# Fitting a minibinder to a surface of mixed chemistry

A protein surface that mixes oily side chains with charged ones poses a chemical problem: a binder has to cover the first without cutting the second off from water or a polar partner. Here the surface belonged to 6-carboxy-5,6,7,8-tetrahydropterin synthase from Croceimicrobium, and the binder was a 70-residue, three-helix protein.

Target sequence: MKTLARSGHLSISRIFTFEMAHVLSNHHGLCKNLHGHSYKLHISLSGKVIDDPDAANDGMILDFGELKEIVNQHILSKFDHALVVYQKAANAQDLLNLPFERIEVLNFQPTCENLVLHFVHLLELNLPKRIKLHKLRLYETANSYSEWQA

Starting binder: MSPEQREKYELMKDILAELRAYLKAKGFSEELQDIAVGVYRFFVDQARDNPDVRKMISREVYEGMKERLS

Folding the sequences together gives this model.
Amino acid sequence: MKTLARSGHLSISRIFTFEMAHVLSNHHGLCKNLHGHSYKLHISLSGKVIDDPDAANDGMILDFGELKEIVNQHILSKFDHALVVYQKAANAQDLLNLPFERIEVLNFQPTCENLVLHFVHLLELNLPKRIKLHKLRLYETANSYSEWQA
Amino acid sequence: MSPEQREKYELMKDILAELRAYLKAKGFSEELQDIAVGVYRFFVDQARDNPDVRKMISREVYEGMKERLS
């Protein structure tokens, strides 16, 4: 048994950044305003520290490079530099015809809160079973964020 | 502003003008022209000093605009 064991909970965290734009629509004639943000995504994971002297990941909960690959594949490849369109927005079809390389259609409003919940879902589907998503925080600006915690 | 930064700003103005002209020629409304120009400007402003235009607009549109920019 390792002598490093302690009470409490251990987590690891990694921070990702991406840029995303969306257009809000409402009944007040201001619904055409473009909203773009440089998002900062904080992901915290918990799990058992690997105790296998022969393993490349000995002493880790999860390799940070493996977390990077999962986030790139399932989140950033779709959302980074994307124009995001709410499916039920009045101008949705017109926005889909704009000539951008990456347009993502969502069946929910792309608010900071809904994006956090969506990313939690994507991560829970794609993280290794031994890893638990502990916390996810998404900054929409330097001073404003939404946070989900297990 | 450095001379390099000034050159990039002038190139961006040309690209935005060409994007708007392309969209107008394709029949997009003024509203959609404004949105597209705004989205493109946002991504360029947040990008590093040498943004990859192909990541921001579709290849077909970029190639059509490139002819006018040369």
């Amino acid at each position: 048994m390792k002598t490093l064991a302690r009470s409490g909970h251990l987590s690891i965290s990694r921070i990702f950044t991406f840029e995303m734009a969306h257009v809000l629509s409402n009944h007040h004639g201001l619904c055409k305003n473009l909203h773009g943000h440089s998002y900062k995504l904080h992901i915290s994971l918990s799990g058992k520290v690997i105790d296998d002297p022969d393993a490349a990941n000995d002493g880790m909960i999860l390799d940070f490079g493996e977390l990077k690959e999962i986030v790139n594949q399932h989140i950033l490849s779709k959302f980074d530099h994307a124009l995001v369109v709410y499916q039920k927005a009045a101008n949705a079809q017109d926005l889909l015809n704009l000539p951008f390389e990456r347009i993502e259609v969502l069946n929910f409003q792309p608010t900071c809160e809904n994006l956090v919940l969506h990313f939690v879902h994507l991560l829970e589907l794609n993280l290794p079973k031994r890893i638990k998503l502990h916390k996810l925080r998404l900054y929409e600006t330097a001073n404003s964020y939404s946070e989900w915690q297990a | 502003m450095s001379p390099e930064q000034r050159e990039k700003y002038e190139l961006m103005k040309d690209i935005l003008a060409e994007l708007r002209a392309y969209l107008k020629a394709k029949g997009f409304s003024e509203e959609l022209q404004d949105i597209a120009v705004g989205v493109y400007r946002f991504f360029v402003d947040q990008a590093r000093d040498n943004p990859d235009v192909r990541k921001m607009i579709s290849r077909e549109v970029y190639e059509g605009m490139k002819e006018r920019l040369s």

All structures and binding outcomes here were computed, not measured. Each candidate was made from the best design so far, and its replacements were kept only if it improved on that design.

## E31L/A36V/F43Y

In the binder's second helix, E31 grazed target N91, A36 met L98 and F100, and F43 nestled among E19, M20, A21, H81 and A82. According to the structural model, these replacements greatly decreased binding. No reliable bound arrangement emerged, so crowding by valine or the tyrosine hydroxyl is only a guess.

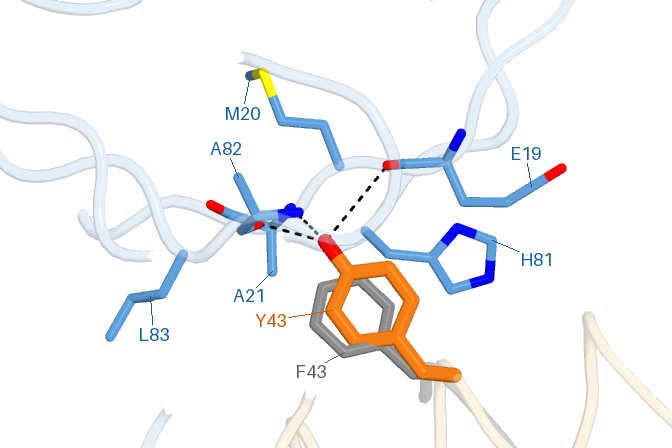
F43Y, with the old side chain gray, the new one orange, and target residues including M20 and H81 blue. Here and below, any dashes link polar atoms that lie close in one sampled model; some don't hold up in repeat predictions, and the text doesn't count them.

## F28E/F43T/K55R

Binder F28 lay against target N97 and L98, F43 filled the site around M20 and H81, and K55 brushed E101. The replacements rendered the binder less potent in the prediction. Binder E28 lost steady contact and T43 reached only target H81, suggesting that smaller polar groups could not replace the rings' nonpolar coverage.

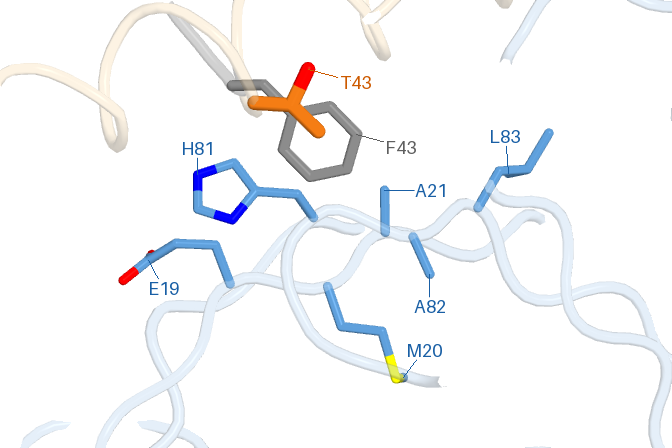
F43T beside target M20, A21 and H81.

## L23I/F28W/F43W/Q46R

Both of those rings became tryptophan, alongside changes to binder L23, which touched target P99, and Q46, which hydrogen-bonded to target S38. The candidate's predicted affinity was far lower. It could not be placed reliably, leaving excess bulk a possible but unproven cause.

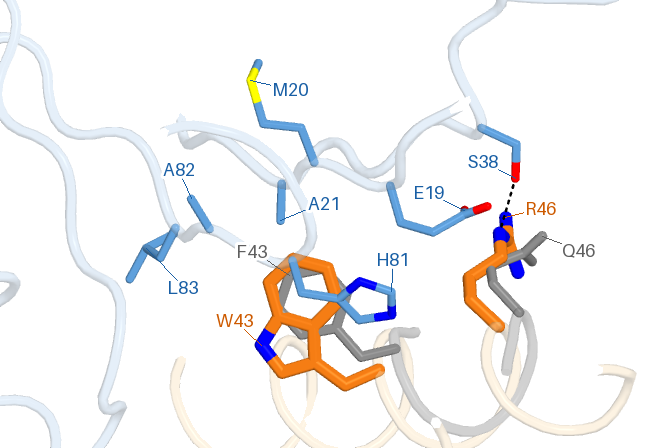
F43W and Q46R near target E19, S38 and H81.

## G38A/V61F

Binder G38 skimmed target L34, and V61 rested on P99. In the model, this pair increased binding, and it was kept. Both positions retained their partners, while binder L19 gained target P99 and binder L23 gained L98, though some other contacts lapsed. Alanine may have steadied the helix, or phenylalanine may have covered the proline better.

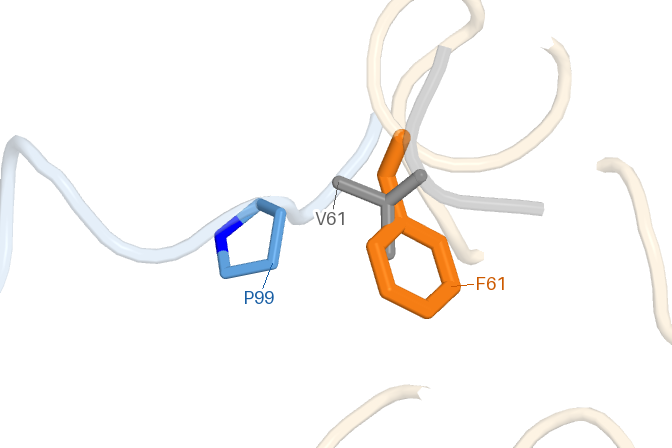
V61F against target P99.

## F42V/S58A

Binder F42 spanned target E19, G36 and H37, while S58 shared a backbone hydrogen bond with P99. These replacements were predicted to make the binder less potent. Valine reached only target G36, and alanine made no lasting contact. Either loss could have mattered.

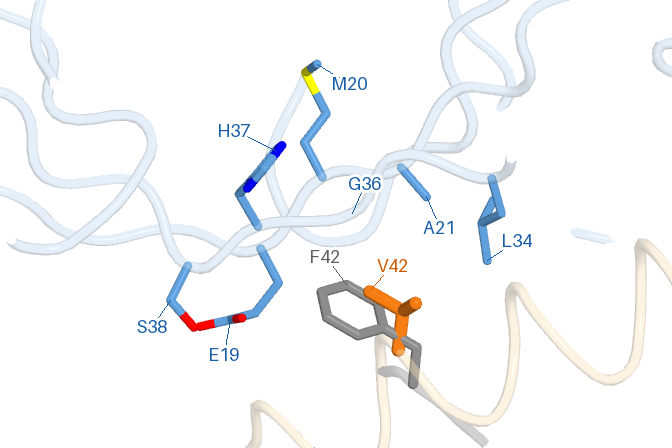
F42V facing target E19, G36 and H37.

## Q46K/R54D/M56E/I57R

Binder Q46 contacted target E19 and S38, M56 contacted H81 and E101, I57 grazed P99 through E101, and R54 had no regular partner. Computed affinity was higher than for the best design so far, and all four replacements were carried forward.

The interface rearranged. Binder K46 stayed against target E19, E56 let go, and R57 lay along D80, H81 and R102. Binder N50 gained hydrogen bonds to target E19 and S38, perhaps outweighing two like-charge pairings: binder D54 near target D80, and R57 near R102.

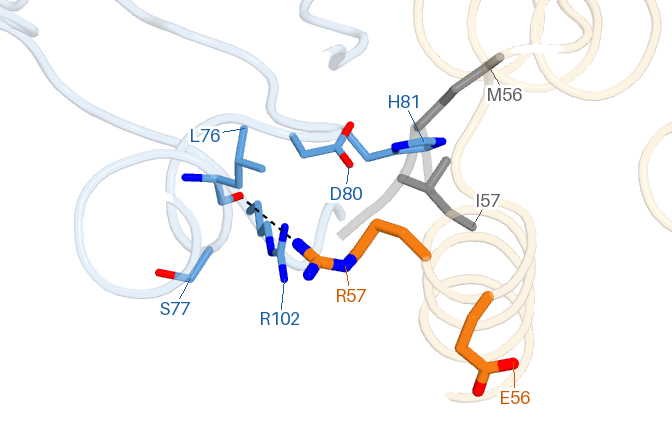
I57R and M56E near target D80, H81 and R102, with the old binder laid onto the new pose.

## L19K/F28V/V53G

Binder L19 touched target P99, F28 covered N97 and L98, and V53 met E19. According to the model, the replacements sharply decreased binding. Binder K19 formed a salt bridge with target E101, but V28 and G53 hardly reached the target. The new charge pairing apparently could not repay the lost packing.

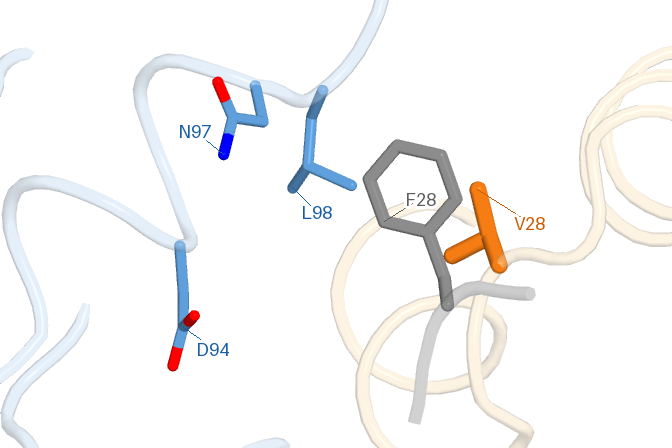
F28V near target D94, N97 and L98.

## F42V/D52N

Binder F42 lay across target E19, G36 and H37, while D52 made a backbone hydrogen bond to T17 and a salt bridge with K40. The pair left the modelled binder far less potent. Valine again reached only target G36, and neutral asparagine lost both polar links, probably compounding the damage.

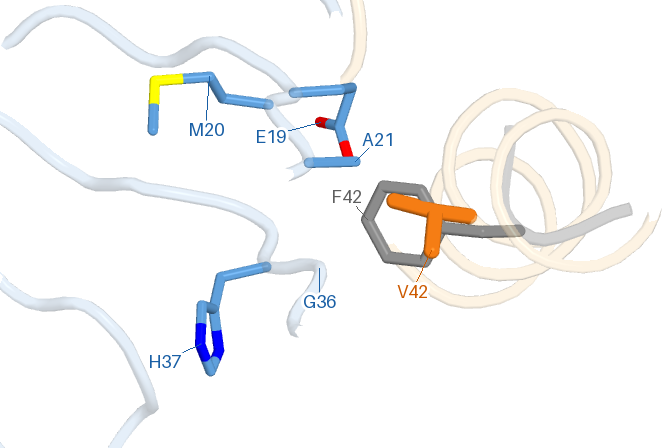
F42V beside target E19, G36 and H37.

## Y40F/D52E/R57Y

Binder Y40 touched target F100, D52 paired with K40, and R57 ran along D80, H81 and R102. Expected affinity was lower. Binder F40 kept its contact and Y57 hydrogen-bonded to target E101 and R102, but E52 lost the salt bridge despite keeping its charge. Side-chain length may therefore matter there.

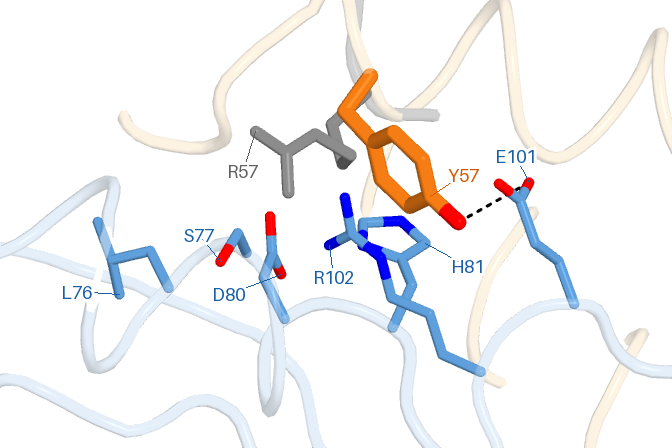
R57Y among target H81, E101 and R102.

## F28R/E31D

Binder F28 sat against target N97 and L98, and E31 against L30. The model indicated essentially unaffected binding, and the pair was not kept. Both new residues made only glancing contact, but binder L32 picked up target L98, possibly compensating. The ring at position 28 was seemingly dispensable here.

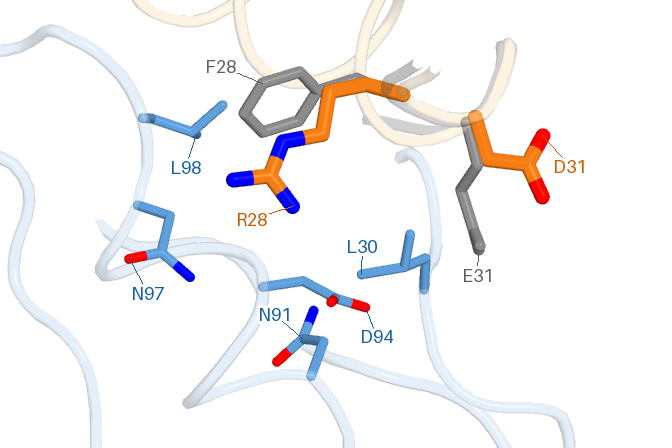
F28R and E31D near target L30, N97 and L98.

## L23M/F28Y/A36I

Binder L23, F28 and A36 all touched the target stretch from N97 to F100. Their replacement rendered the binder much less potent in the prediction. All three positions still reached that stretch, with I36 adding target P99, but binder F42 lost target E19. The larger residue at 36 may have wedged the second helix out of position.

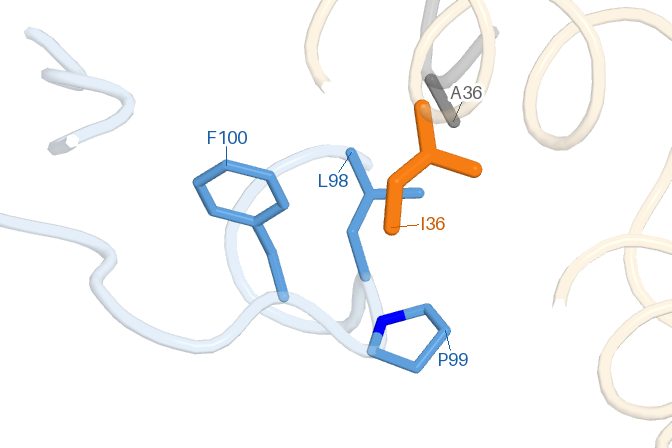
A36I against target L98, P99 and F100.

## E31Q/F43W/D52E/G64P

Binder E31 met target L30, F43 sat among E19, M20, A21 and H81, D52 held T17 and K40, and G64 had no consistent partner. Modelled affinity was far lower. Binder W43 shifted toward target A82 and F100, E52 disengaged, and N50 lost its hydrogen bonds. Proline could also have distorted the third helix, so the blame cannot be assigned.

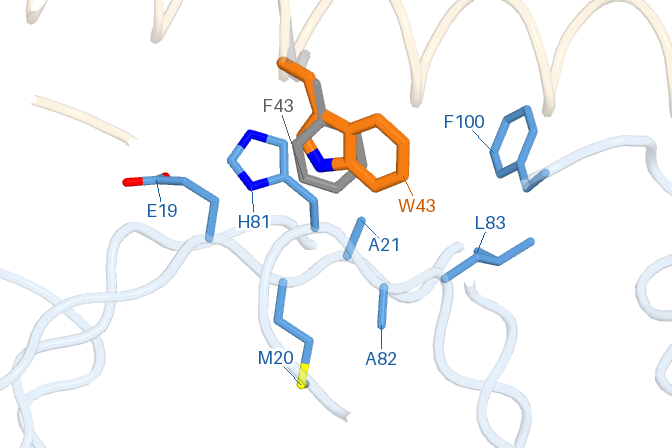
F43W amid target M20, H81, A82 and F100.

## A36L/R68Q

Binder A36 was tucked against target L98 and F100, and R68 leaned on P99. According to the model, the pair greatly decreased binding. Leucine added target P99, and glutamine hydrogen-bonded to its backbone. As with isoleucine, however, binder F42 lost target E19, again suggesting little spare room at 36.

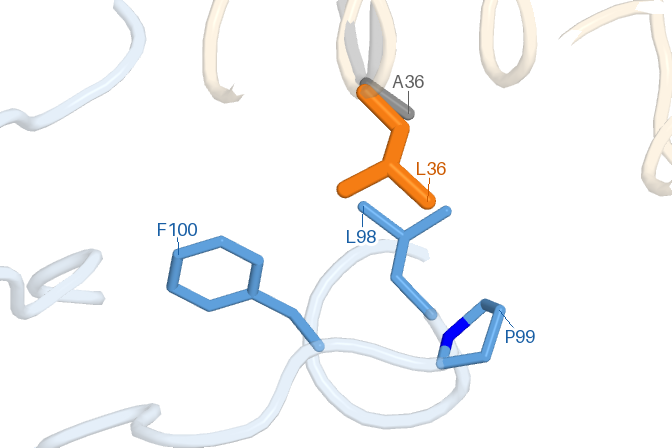
A36L against target L98, P99 and F100.

## I35L/A38V/F43T/M65W

Binder I35 touched target L30 and L95, A38 skimmed L34, F43 occupied its usual site, and M65 covered P99 and F100. The replacements made the binder far less potent by prediction. Binder L35 and W65 kept their partners and V38 pressed against target L34, but T43 lost E19 and A21. An underfilled site is one plausible cause.

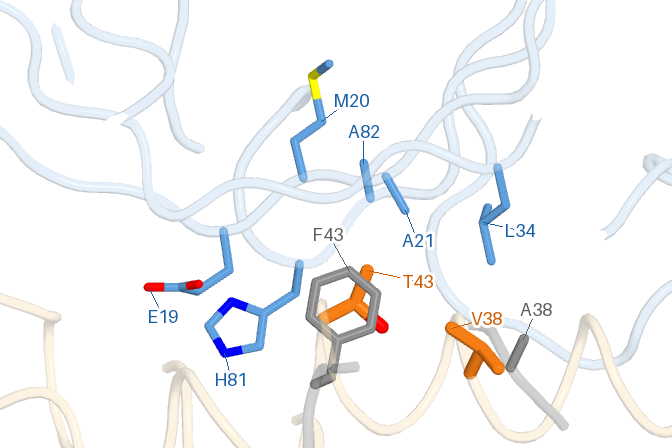
F43T and A38V near target M20, L34 and H81.

## A38G/N50Q

Binder A38 lightly contacted target L34, while N50 hydrogen-bonded to both E19 and S38. Computed affinity fell steeply. Glutamine kept only the bond to target S38, and neighboring binder D52 and V53 lost contacts too. The longer amide may have displaced this loop, while glycine may have loosened the helix.

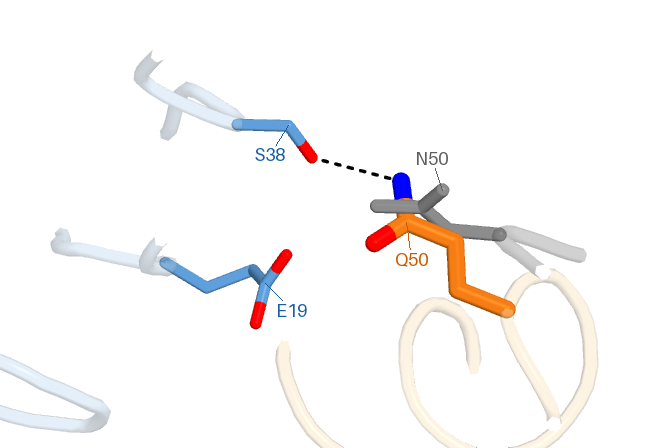
N50Q beside target E19 and S38.

## A17K/R41E/K66R

Binder A17, R41 and K66 had no sustained contact with the target. In the model, replacing them increased binding, and the changes were kept. The new residues also stayed off the interface, although binder F42 gained target M20 and binder L69 gained P99. Direct contacts at the replaced positions do not explain the gain.

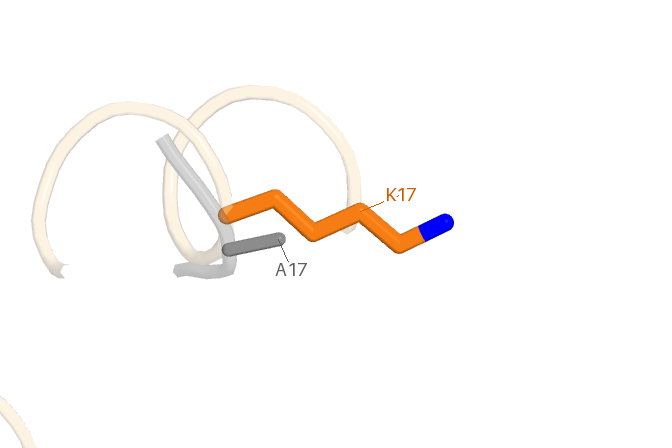
A17K, with no target residue close enough to draw.

## What this target wants

The best design overall combined G38A/V61F, Q46K/R54D/M56E/I57R and A17K/R41E/K66R. It was predicted to bind far better than the start, with a confidently modelled interface.

Final binder: MSPEQREKYELMKDILKELRAYLKAKGFSEELQDIAVAVYEFFVDKARDNPDVDKERSREFYEGMRERLS

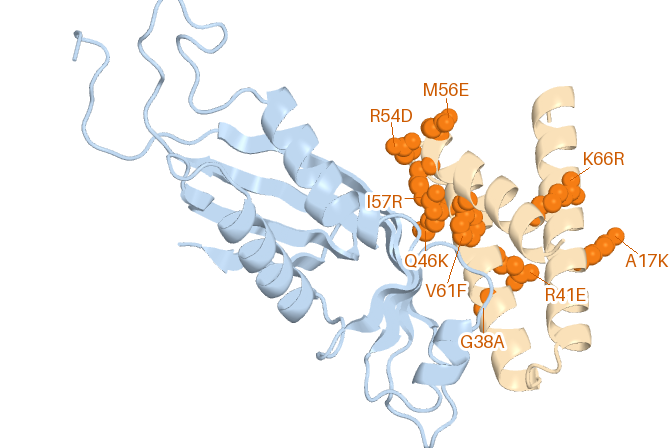
The final complex, with the target pale blue, the binder pale orange and side chains changed from the start as orange spheres.

The predictions favor phenylalanines at binder positions 42 and 43, the first over target G36 and H37 and the second between M20 and H81. They favor a small alanine at 36 against target L98 and F100, with nonpolar binder residues such as L19, L23, V39, F61 and M65 around the target's P99 and F100. At the polar edge, they favor short side chains: binder N50 bridging target E19 and S38, and binder D52 pairing with target K40.

Because replacements always came in groups, these preferences remain inferences. Still, the predictions argue against enlarging binder position 36, shrinking 42, replacing F43, lengthening 50 or 52, or removing the charge at 52.